# Reading an antibody interface on a cyclophilin-like domain

An aspartate sits in a loop of a cyclophilin-like domain-containing protein from Streptococcus, with both chains of an antibody Fv gathered around it. This protein is our target. All structures and binding outcomes here come from computation and are not experimental findings.

The target sequence: MAEQTISKITIQIGREQFRVSLEDNQATRELVALLKEATVTVDVSDYDGFEKVGSLGSPLTSSDQKMATQNGDIVLYNSRQLVLFYGSNTWSYTKIGSVTDKEGWKQALERAGDSLTVSLIL

The starting Fv: VH: EVQLQQSGPELVKPGASVKVSCKASGYTYTSSYMYWVKQSHGKSLEWIGYIYPDSGYASYNQKFKGKATLTVDKSSSTAFMHLNSLTSEDSAVYYCARRDYDGGGIKDYWGQGTSVTVSS VL: DIVLTQSPASLAVSLGQRATISCKASQSLLLMYRDLLNWYQQKPGQPPKLLIYAGSNLQSAIPARFSGSGSGTDFTLNIHPVQEEDAATYYCQQIYGGKITFGGGTKLEIK

In silico complex, binder last:
């Protein structure tokens, strides 16, 4: 019935919060629906200093397209993996959104080391 | 197109310190950390640690904690490794290295190596 | 700490034959769908050169006679057919868990 109008969410990393401008797609509509019920936590692990990746509890409907990611991009890989970019890659992803504070984001992920838990919040 | 140019060979006495530089030129700062590797003559590669240029955050192999200190100067695109309290066990070739990811795969860059010789 | 064990420590292979080099990790290097293991070649007086990344991906400009296989804890580098220029020392490298470690190396000689 009603179209989803939420265009931003928050990702919390430690004590820092980052606003994310959402893409408008089926995956983000499903993600917002999950966040209306509860905060989602994701345990992410580092991949060679340019992304952190972790599994969502349930898959989202993907609409993959080849894209060149950049620092601040948040994407869905393989319907279930949340990928937090602080470097670049070109691959097939569903874009979830972009962080506004790109410099702070990069520094937070670099300082987090090899793994951390992040919280997605409405 | 990125090139890593390391400082020249060092001949030093036991107990001294040395600072090895690694200057990045060409296209720089795509995302990645710079890491350092030790190779004693005829031996395997040992990683020393890595450093992120943007934050200055460094992480070390426990074996090199207290021996090596990694820093960066962002304005000159230069990474540094400081080795203190040198002994003959520190005689080696030292490399800086980084990997950058892009749409064509990986770009893997290594410096030419810096020879450090500790002799009395 | 993750330990990488390479075998053999050295091998001699006739021109045109197959060289097979093993790398075993003390724990799984699989992160989601990617194995965080690389293969390097090093010739004397030169820095290491990347051959294979993420277990099995051939690096740009590396000849197709090099291949990587395996997953998790057991990895293999194959060189077939071996050419004279392949005489070198080969290292596996892992990058899992915010650490970078190398195997002990395998020296390949052409007999």
């Amino acid at each position: 019935m009603a179209e989803q109008t939420i265009s931003k969410i928050t990702i919390q990393i430690g004590r820092e919060q980052f606003r994310v401008s959402l893409e408008d797609n089926q995956a983000t509509r499903e993600l917002v629906a999950l966040l209306k019920e509860a905060t989602v936590t994701v345990d992410v692990s580092d991949y060679d200093g340019f992304e952190k990746v972790g599994s969502l509890g349930s898959p989202l409907t993907s609409s993959d397209q080849k894209m060149a990611t950049q620092n601040g991009d948040i994407v869905l890989y393989n319907s279930r993996q949340l990928v937090l970019f602080y470097g670049s890659n070109t691959w097939s992803y569903t874009k979830i959104g972009s962080v506004t504070d790109k410099e702070g984001w990069k520094q937070a992920l670099e300082r987090a080391g090899d793994s951390l838990t992040v919280s997605l919040i409405l | 197109e990125v090139q890593l140019q390391q400082s020249g060979p060092e001949l030093v006495k036991p107990g001294a310190s040395v600072k090895v530089s690694c200057k990045a030129s060409g296209y720089t700062y795509t995302s990645s950390y710079m890491y350092w590797v030790k190779q004693s003559h005829g031996k395997s590669l040992e990683w020393i640690g890595y450093i992120y240029p943007d934050s200055g955050y460094a992480s070390y192999n426990q074996k090199f904690k207290g021996k090596a200190t990694l820093t960066v100067d962002k304005s000159s695109s230069t990474a540094f490794m400081h080795l203190n309290s040198l002994t003959s066990e520190d005689s080696a070739v030292y490399y800086c290295a980084r990997r950058d990811y892009d749409g064509g795969g990986i770009k893997d860059y290594w410096g030419q190596g810096t020879s450090v010789t500790v002799s009395s | 700490d993750i330990v990488l064990t390479q075998s053999p420590a050295s091998l001699a292979v006739s021109l045109g034959q197959r060289a097979t080099i093993s790398c075993k990790a003390s724990q799984s290097l699989l992160l989601m769908y990617r194995d965080l293991l690389n293969w390097y070649q090093q010739k004397p007086g030169q820095p290491p050169k990347l051959l294979i990344y993420a277990g099995s991906n051939l690096q740009s400009a590396i000849p197709a006679r090099f291949s990587g296989s395996g997953s998790g804890t057991d990895f293999t580098l194959n060189i077939h057919p071996v050419q004279e220029e392949d005489a070198a020392t080969y290292y596996c490298q892992q990058i899992y868990g915010g650490k970078i470690t190398f195997g002990g190396g395998t020296k390949l000689e052409i007999k």

Numbering runs sequentially along each chain. Binder residues always carry VH or VL, and unmarked residues belong to the target, including that aspartate, Asp48. Each mutant is compared with the reference, meaning the best design so far.

## CDR-L1 and the strands around Tyr47

VL Leu31 rests against Ser45, Tyr47 and Val53, and VL Tyr33 against Gln81. Do VL p.Leu31Met and p.Tyr33His together give the target a stronger partner than the reference? No, a far weaker one is predicted. The mutant has no reliable placement on the target, and this pair alone cannot tell us which mutation is responsible.

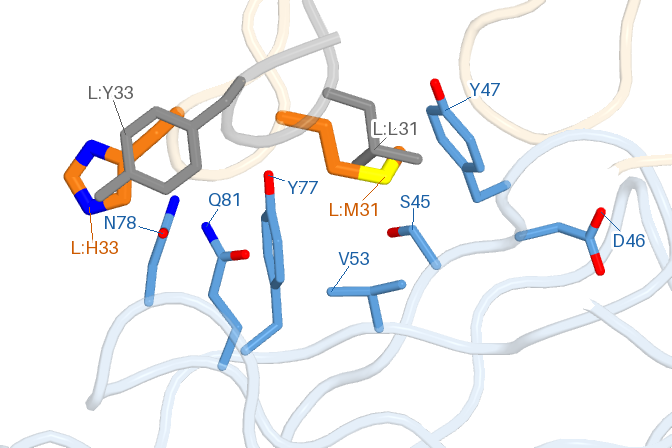
VL p.Leu31Met and p.Tyr33His near Ser45, Tyr47, Val53 and Gln81, with old side chains gray, new ones orange and target residues blue. These views use one predicted model apiece and draw its polar contacts as dashes; the text goes by what most predictions agree on, which may be fewer bonds.

True or false: with only VL p.Leu31Met, at that same Ser45, Tyr47 and Val53 patch, the Fv binds less well than the reference? False; it is predicted to bind about as well. Methionine keeps Ser45 and Tyr47 and trades Val53 for Asp46. One flexible hydrophobic side chain apparently substitutes for another, which points to VL p.Tyr33His, alone or in combination, as the earlier problem. The reference keeps leucine.

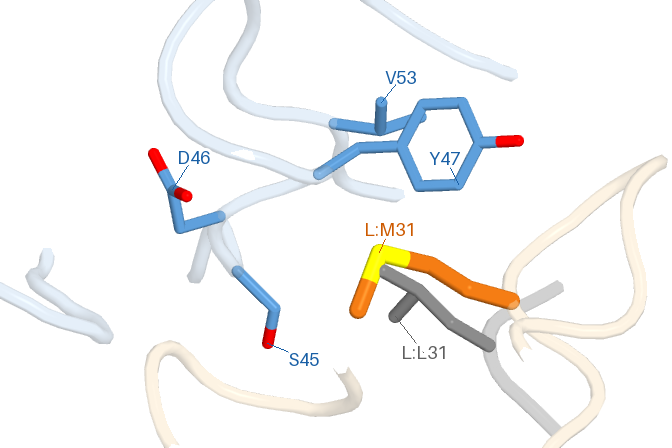
VL p.Leu31Met beside Ser45, Asp46, Tyr47 and Val53.

VL Leu36 also leans on Tyr47. Does the VL p.Leu36His mutant bind better or worse? Much worse, by prediction, with no dependable binding geometry. A polar imidazole is probably a poor replacement for leucine against this aromatic ring.

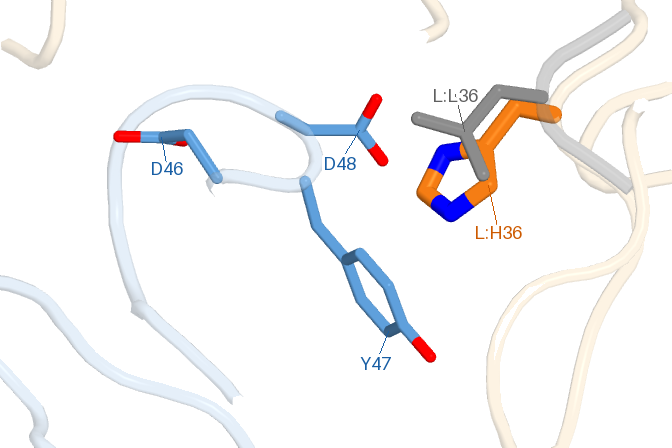
VL p.Leu36His near Asp46, Tyr47 and Asp48.

VL Arg34 lies against Tyr47 and forms a salt bridge with Glu51. Does VL p.Arg34Phe make a stronger partner? No, a much weaker one in the model, which cannot settle on a complex. Phenylalanine could in principle meet the tyrosine ring, but it offers Glu51 no charge, and that loss is a likely cause.

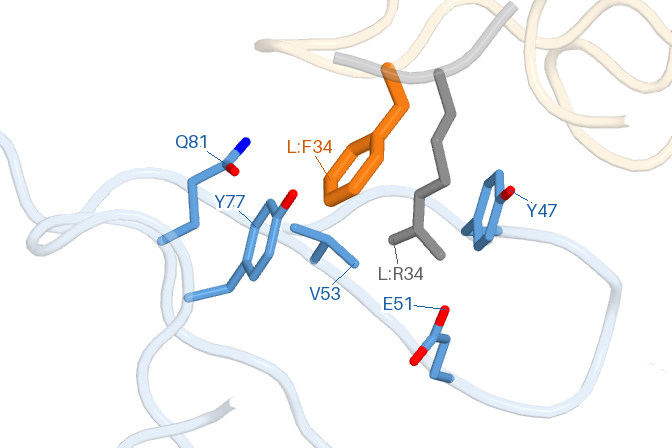
VL p.Arg34Phe near Tyr47, Glu51 and Val53.

## The Asp48 loop and the neighboring helix

VH Ser32 only grazes Asp48 and Gly49, while VH Tyr33 contacts both and hydrogen bonds to Asp48. True or false: VH p.Ser32Met with p.Tyr33Arg weakens binding? False; predicted binding improves, and this mutant becomes the reference.

VH Arg33 stays against the loop and forms salt bridges with Asp46 and Asp48, while VH Met32 has no lasting target contact. Elsewhere, VH Ser55 loses a backbone hydrogen bond with Glu110, and VL Leu31 leaves Tyr47. A positive charge among aspartates is the plausible benefit, though neither mutation is tested alone.

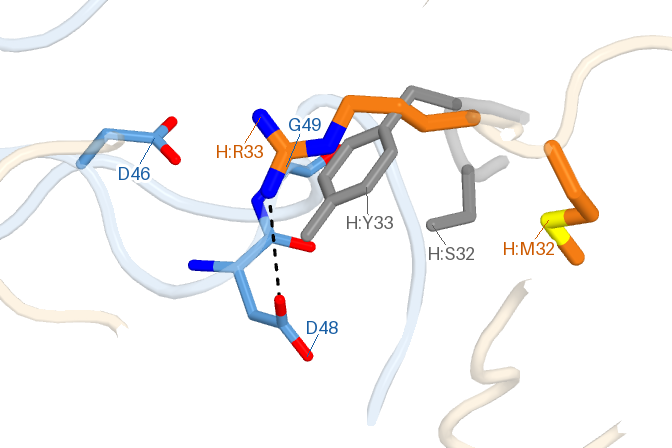
VH p.Ser32Met and p.Tyr33Arg beside Asp46, Asp48 and Gly49.

VH Tyr52 touches Gly49, Tyr86 and Glu110 and hydrogen bonds to Tyr86, while VL Gly98 just brushes Asp114. Is binding better or worse with VH p.Tyr52Gln and VL p.Gly98Asn? Far worse, the prediction says, and no trustworthy complex emerges. Glutamine can hydrogen bond but lacks the ring's broad surface. That may matter, although the VL mutation could also be responsible.

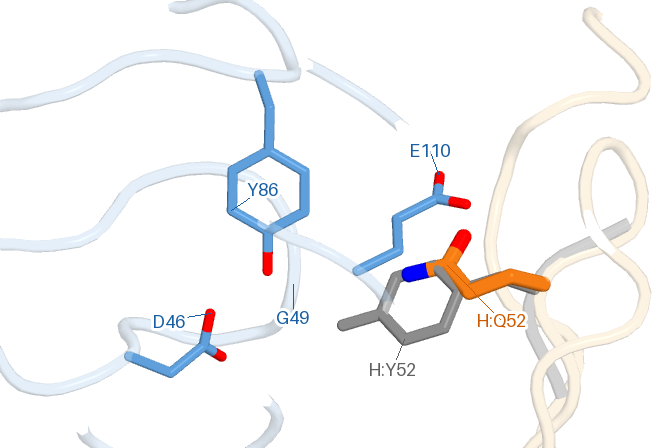
VH p.Tyr52Gln, overlaid on the reference pose, near Gly49, Tyr86 and Glu110.

VH Arg99 forms a salt bridge with Asp48. Does VH p.Arg99Tyr give the target a stronger partner? No, the computed partner is far weaker, and its position is uncertain. Tyrosine can donate a hydrogen bond but cannot balance a negative charge, which Asp48 seems to need from this position.

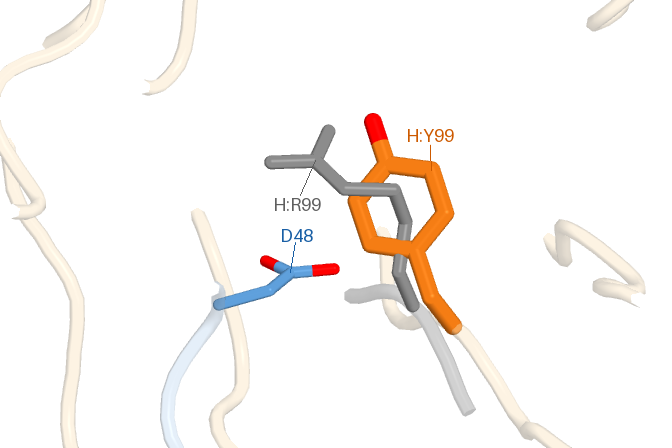
VH p.Arg99Tyr beside Asp48.

Return to VH Tyr52, against Gly49, Tyr86 and Glu110, and VL Gly98, at the edge of Asp114. True or false: VH p.Tyr52Asn with VL p.Gly98Met binds less well? True, and by a large predicted margin, again without a credible bound arrangement. Both pairs replace the ring with an amide, making that a natural suspect. Both also put a sizable side chain in place of glycine, so the causes remain entangled.

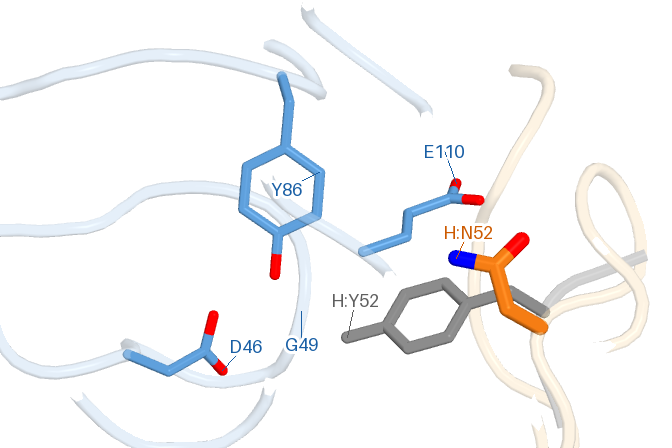
VH p.Tyr52Asn, overlaid on the reference pose, near Gly49, Tyr86 and Glu110.

On the helix, VH Asp54 touches Lys106 and VH Ser55 hydrogen bonds to Glu110. Does a mutant carrying VH p.Asp54Glu and p.Ser55Tyr bind the target better or worse than the reference? Neither; binding is expected to stay about the same, so the reference stands. VH Glu54 still meets Lys106, and VH Tyr55 gives up the Glu110 bond to lie against Lys106 and Gln107. New hydrogen bonds join VH Ser31 to Lys106 and VH Tyr57 to Arg111. Gains and losses may simply cancel.

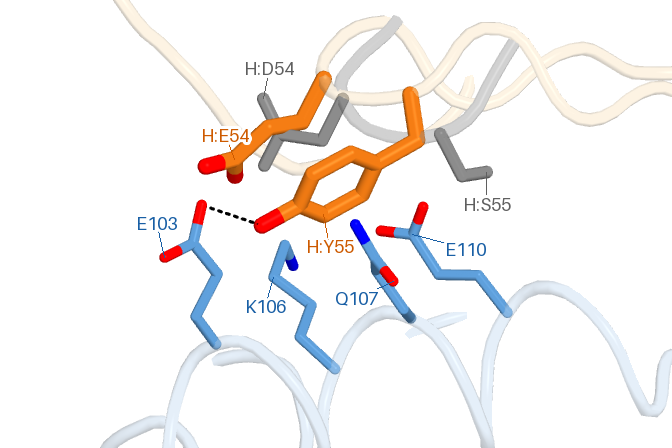
VH p.Asp54Glu and p.Ser55Tyr beside Lys106, Gln107 and Glu110.

## Around Phe50

VH Tyr101 contacts Asp48 and Phe50 and hydrogen bonds to Asp48. Does VH p.Tyr101Arg make a stronger partner? Yes, a stronger one is predicted, and it becomes the reference.

The arginine extends along Tyr47, Phe50 and Asn89 and forms a salt bridge with Glu51. VH Tyr35 picks up a hydrogen bond to Asp48, while VH Tyr52 loses Gly49 and VL Leu31 loses Val53. Arginine probably suits this spot because it can lie against aromatic rings while delivering a positive charge.

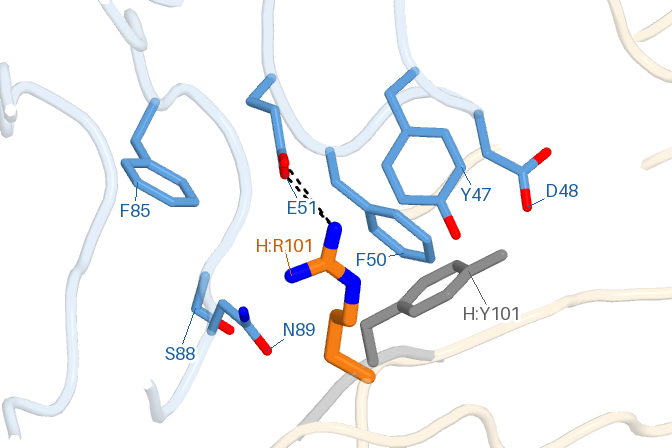
VH p.Tyr101Arg among Tyr47, Asp48, Phe50, Glu51 and Asn89.

VH Arg33 now pairs with Asp46 and rests on Asp48 and Gly49, and VL Ile95 touches Asp48. True or false: VH p.Arg33Tyr with VL p.Ile95His reduces binding? True; predicted binding falls sharply, and the model cannot place the Fv with assurance. The pair removes a salt bridge and alters a snug neighbor of Asp48. Since the starting design binds in the model with VH Tyr33, that reversion may not be the whole explanation.

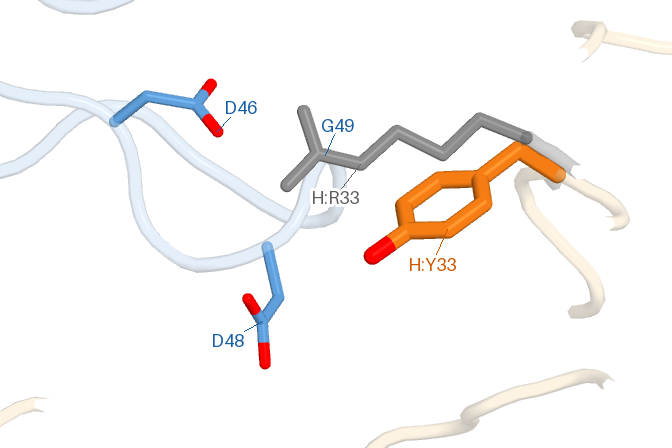
VH p.Arg33Tyr beside Asp46, Asp48 and Gly49.

VH Asp100 makes only glancing contact with Phe50. Is VH p.Asp100Pro better or worse? Worse; modelled binding drops. The proline has no persistent target contact, and neighboring VH Arg101 abandons Tyr47 and Glu51 for a salt bridge with Asp48. VL Tyr33 also gains contact with Asn78. Proline's constrained backbone may reshape CDR-H3 and misdirect the arginine.

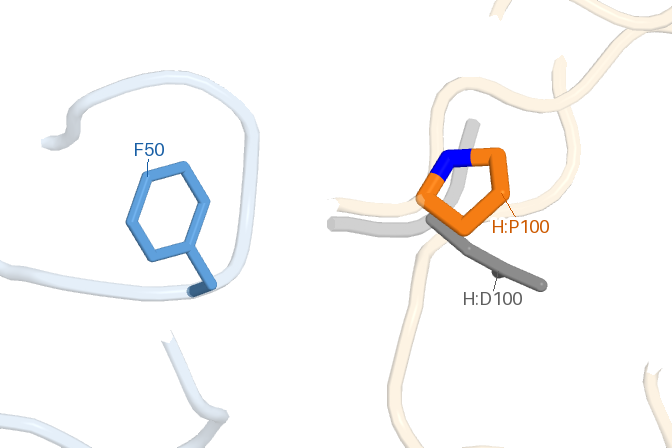
VH p.Asp100Pro near Phe50.

## The rim of the interface

VH Asp54 sits against Lys106. Does VH p.Asp54Ser give the target a stronger partner? No, a roughly equivalent one by prediction, and the reference is unchanged. Serine keeps the Lys106 contact and adds a hydrogen bond to Glu110. That gain may be offset by giving up a negative charge near the lysine.

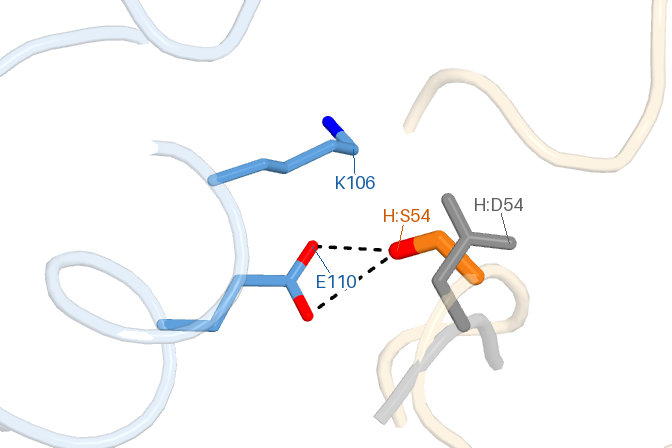
VH p.Asp54Ser beside Lys106 and Glu110.

VH Met32 has by now come to rest against Phe50. True or false: VH p.Met32Asn binds less well than the reference? False; it is predicted to bind better and becomes the reference. Asparagine also touches Phe50, and VL Leu31 regains Val53. A smaller polar side chain may fit the loop more comfortably, but these contacts do not clearly explain the gain.

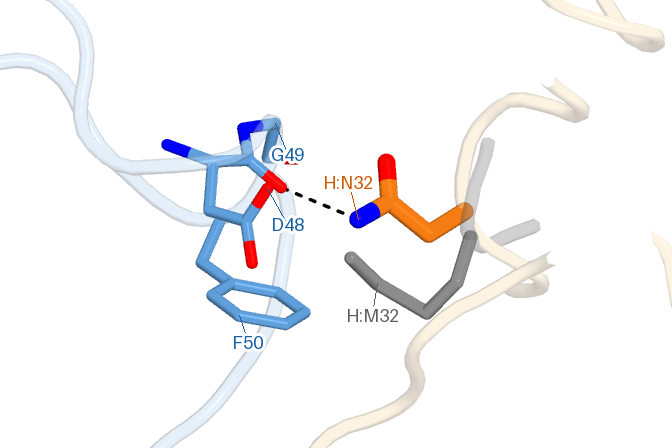
VH p.Met32Asn beside Asp48, Gly49 and Phe50.

In this reference, VH Asp54 touches Lys106 but also lies close to the like-charged Glu110, and VL Gly98 still only skims Asp114. With VH p.Asp54Ser and VL p.Gly98Ser together, does the Fv bind better or worse? Better; computed binding improves, and both are carried forward. VH Ser54 keeps Lys106 and hydrogen bonds to Glu110, while VL Ser98 sits against Asp114 and hydrogen bonds to it. Small hydroxyl groups seem to suit both carboxylates, though the pair alone cannot divide the credit.

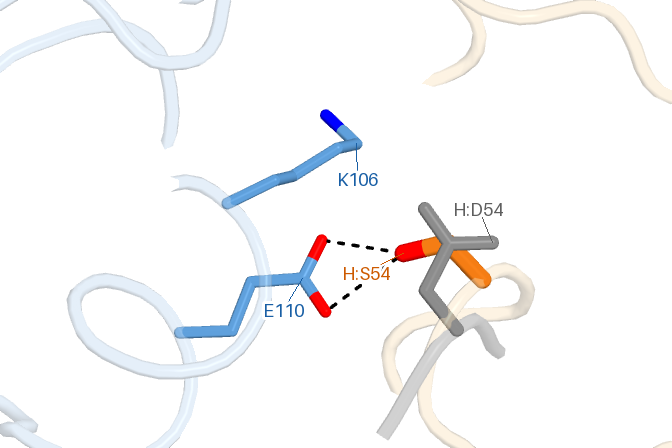
VH p.Asp54Ser between Lys106 and Glu110.

VH Ser54 thus touches Lys106 and bonds to Glu110. Does the reversion VH p.Ser54Asp make a stronger partner? No, a weaker one is predicted, so serine stays. Aspartate forms a salt bridge with Lys106 but again puts negative charge beside Glu110. Repulsion and the lost hydrogen bond probably outweigh the bridge here. The same exchange was neutral earlier, when that close approach of charges was not seen, so its value appears to depend on the surrounding design.

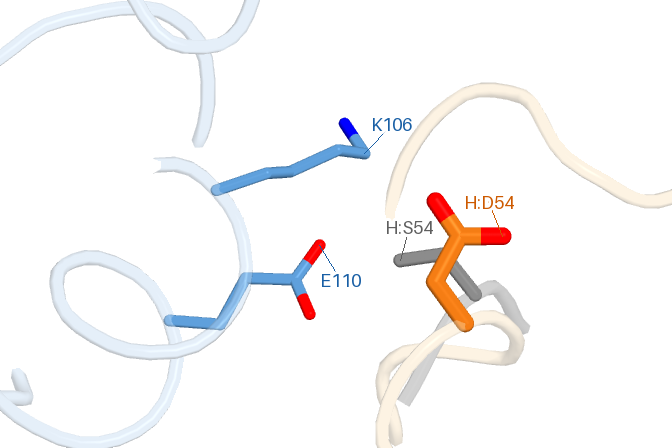
VH p.Ser54Asp between Lys106 and Glu110.

VH Gly103 makes a backbone-to-backbone hydrogen bond with Thr90. True or false: VH p.Gly103Leu binds less well? True; expected binding declines, and the reference holds. The bond disappears, and leucine makes only faint contact with Ala68 and Thr90. VH Arg101 also loses Ser88, and VL Leu31 loses Ser45 and Val53. Glycine likely permits a close backbone approach that a bulky side chain prevents.

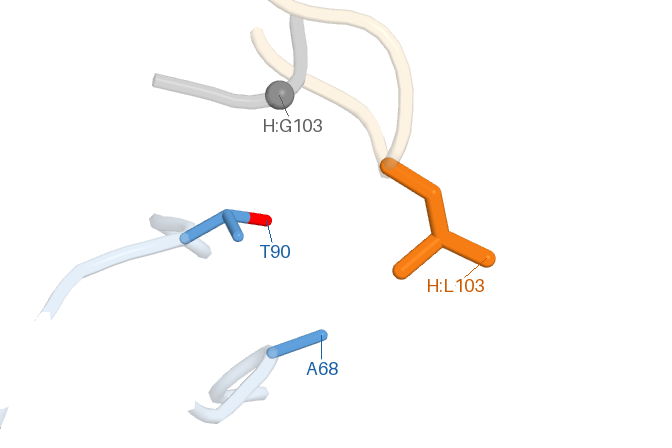
VH p.Gly103Leu near Ala68 and Thr90.

## What the target wants

The best design carries VH p.Ser32Asn, p.Tyr33Arg, p.Asp54Ser and p.Tyr101Arg, plus VL p.Gly98Ser. It is predicted to bind far better than the starting Fv, with a confidently modelled interface.

Its sequence: VH: EVQLQQSGPELVKPGASVKVSCKASGYTYTSNRMYWVKQSHGKSLEWIGYIYPSSGYASYNQKFKGKATLTVDKSSSTAFMHLNSLTSEDSAVYYCARRDRDGGGIKDYWGQGTSVTVSS VL: DIVLTQSPASLAVSLGQRATISCKASQSLLLMYRDLLNWYQQKPGQPPKLLIYAGSNLQSAIPARFSGSGSGTDFTLNIHPVQEEDAATYYCQQIYGSKITFGGGTKLEIK

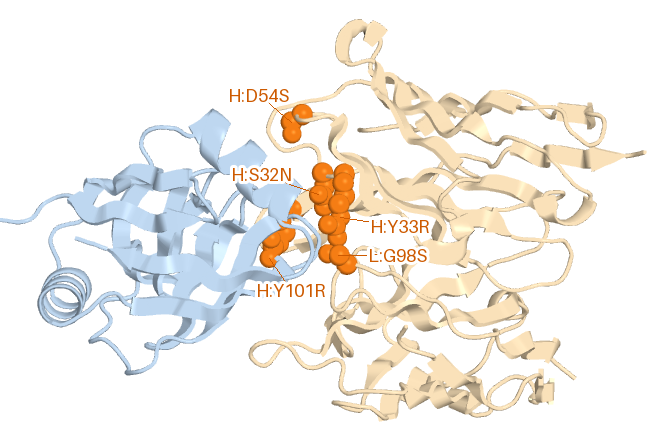
The final complex, with the target pale blue, the binder pale orange and side chains that differ from the start as orange spheres.

The predictions favor positive charge along the acidic stretch from Asp46 to Glu51: VH Arg33 for Asp46, VH Arg99 for Asp48, and VH Arg101 and VL Arg34 for Glu51. They favor hydrophobic contact nearby, with VL Leu36 on Tyr47 and leucine or methionine at VL 31. VH Tyr52, VL Tyr33 and VL Ile95 look worth keeping, although each is changed only as part of a pair.

Around that core, the modelled interface favors compact polar side chains: VH Asn32, which hydrogen bonds to the Asp48 backbone in the final complex, VH Ser54 for Glu110 and VL Ser98 for Asp114. The predictions argue against aromatic replacements for VH Arg99 or VL Arg34, histidine at VL 36 and negative charge crowding Glu110. In CDR-H3, they favor avoiding proline at VH 100 and keeping glycine at VH 103, where the backbone meets Thr90.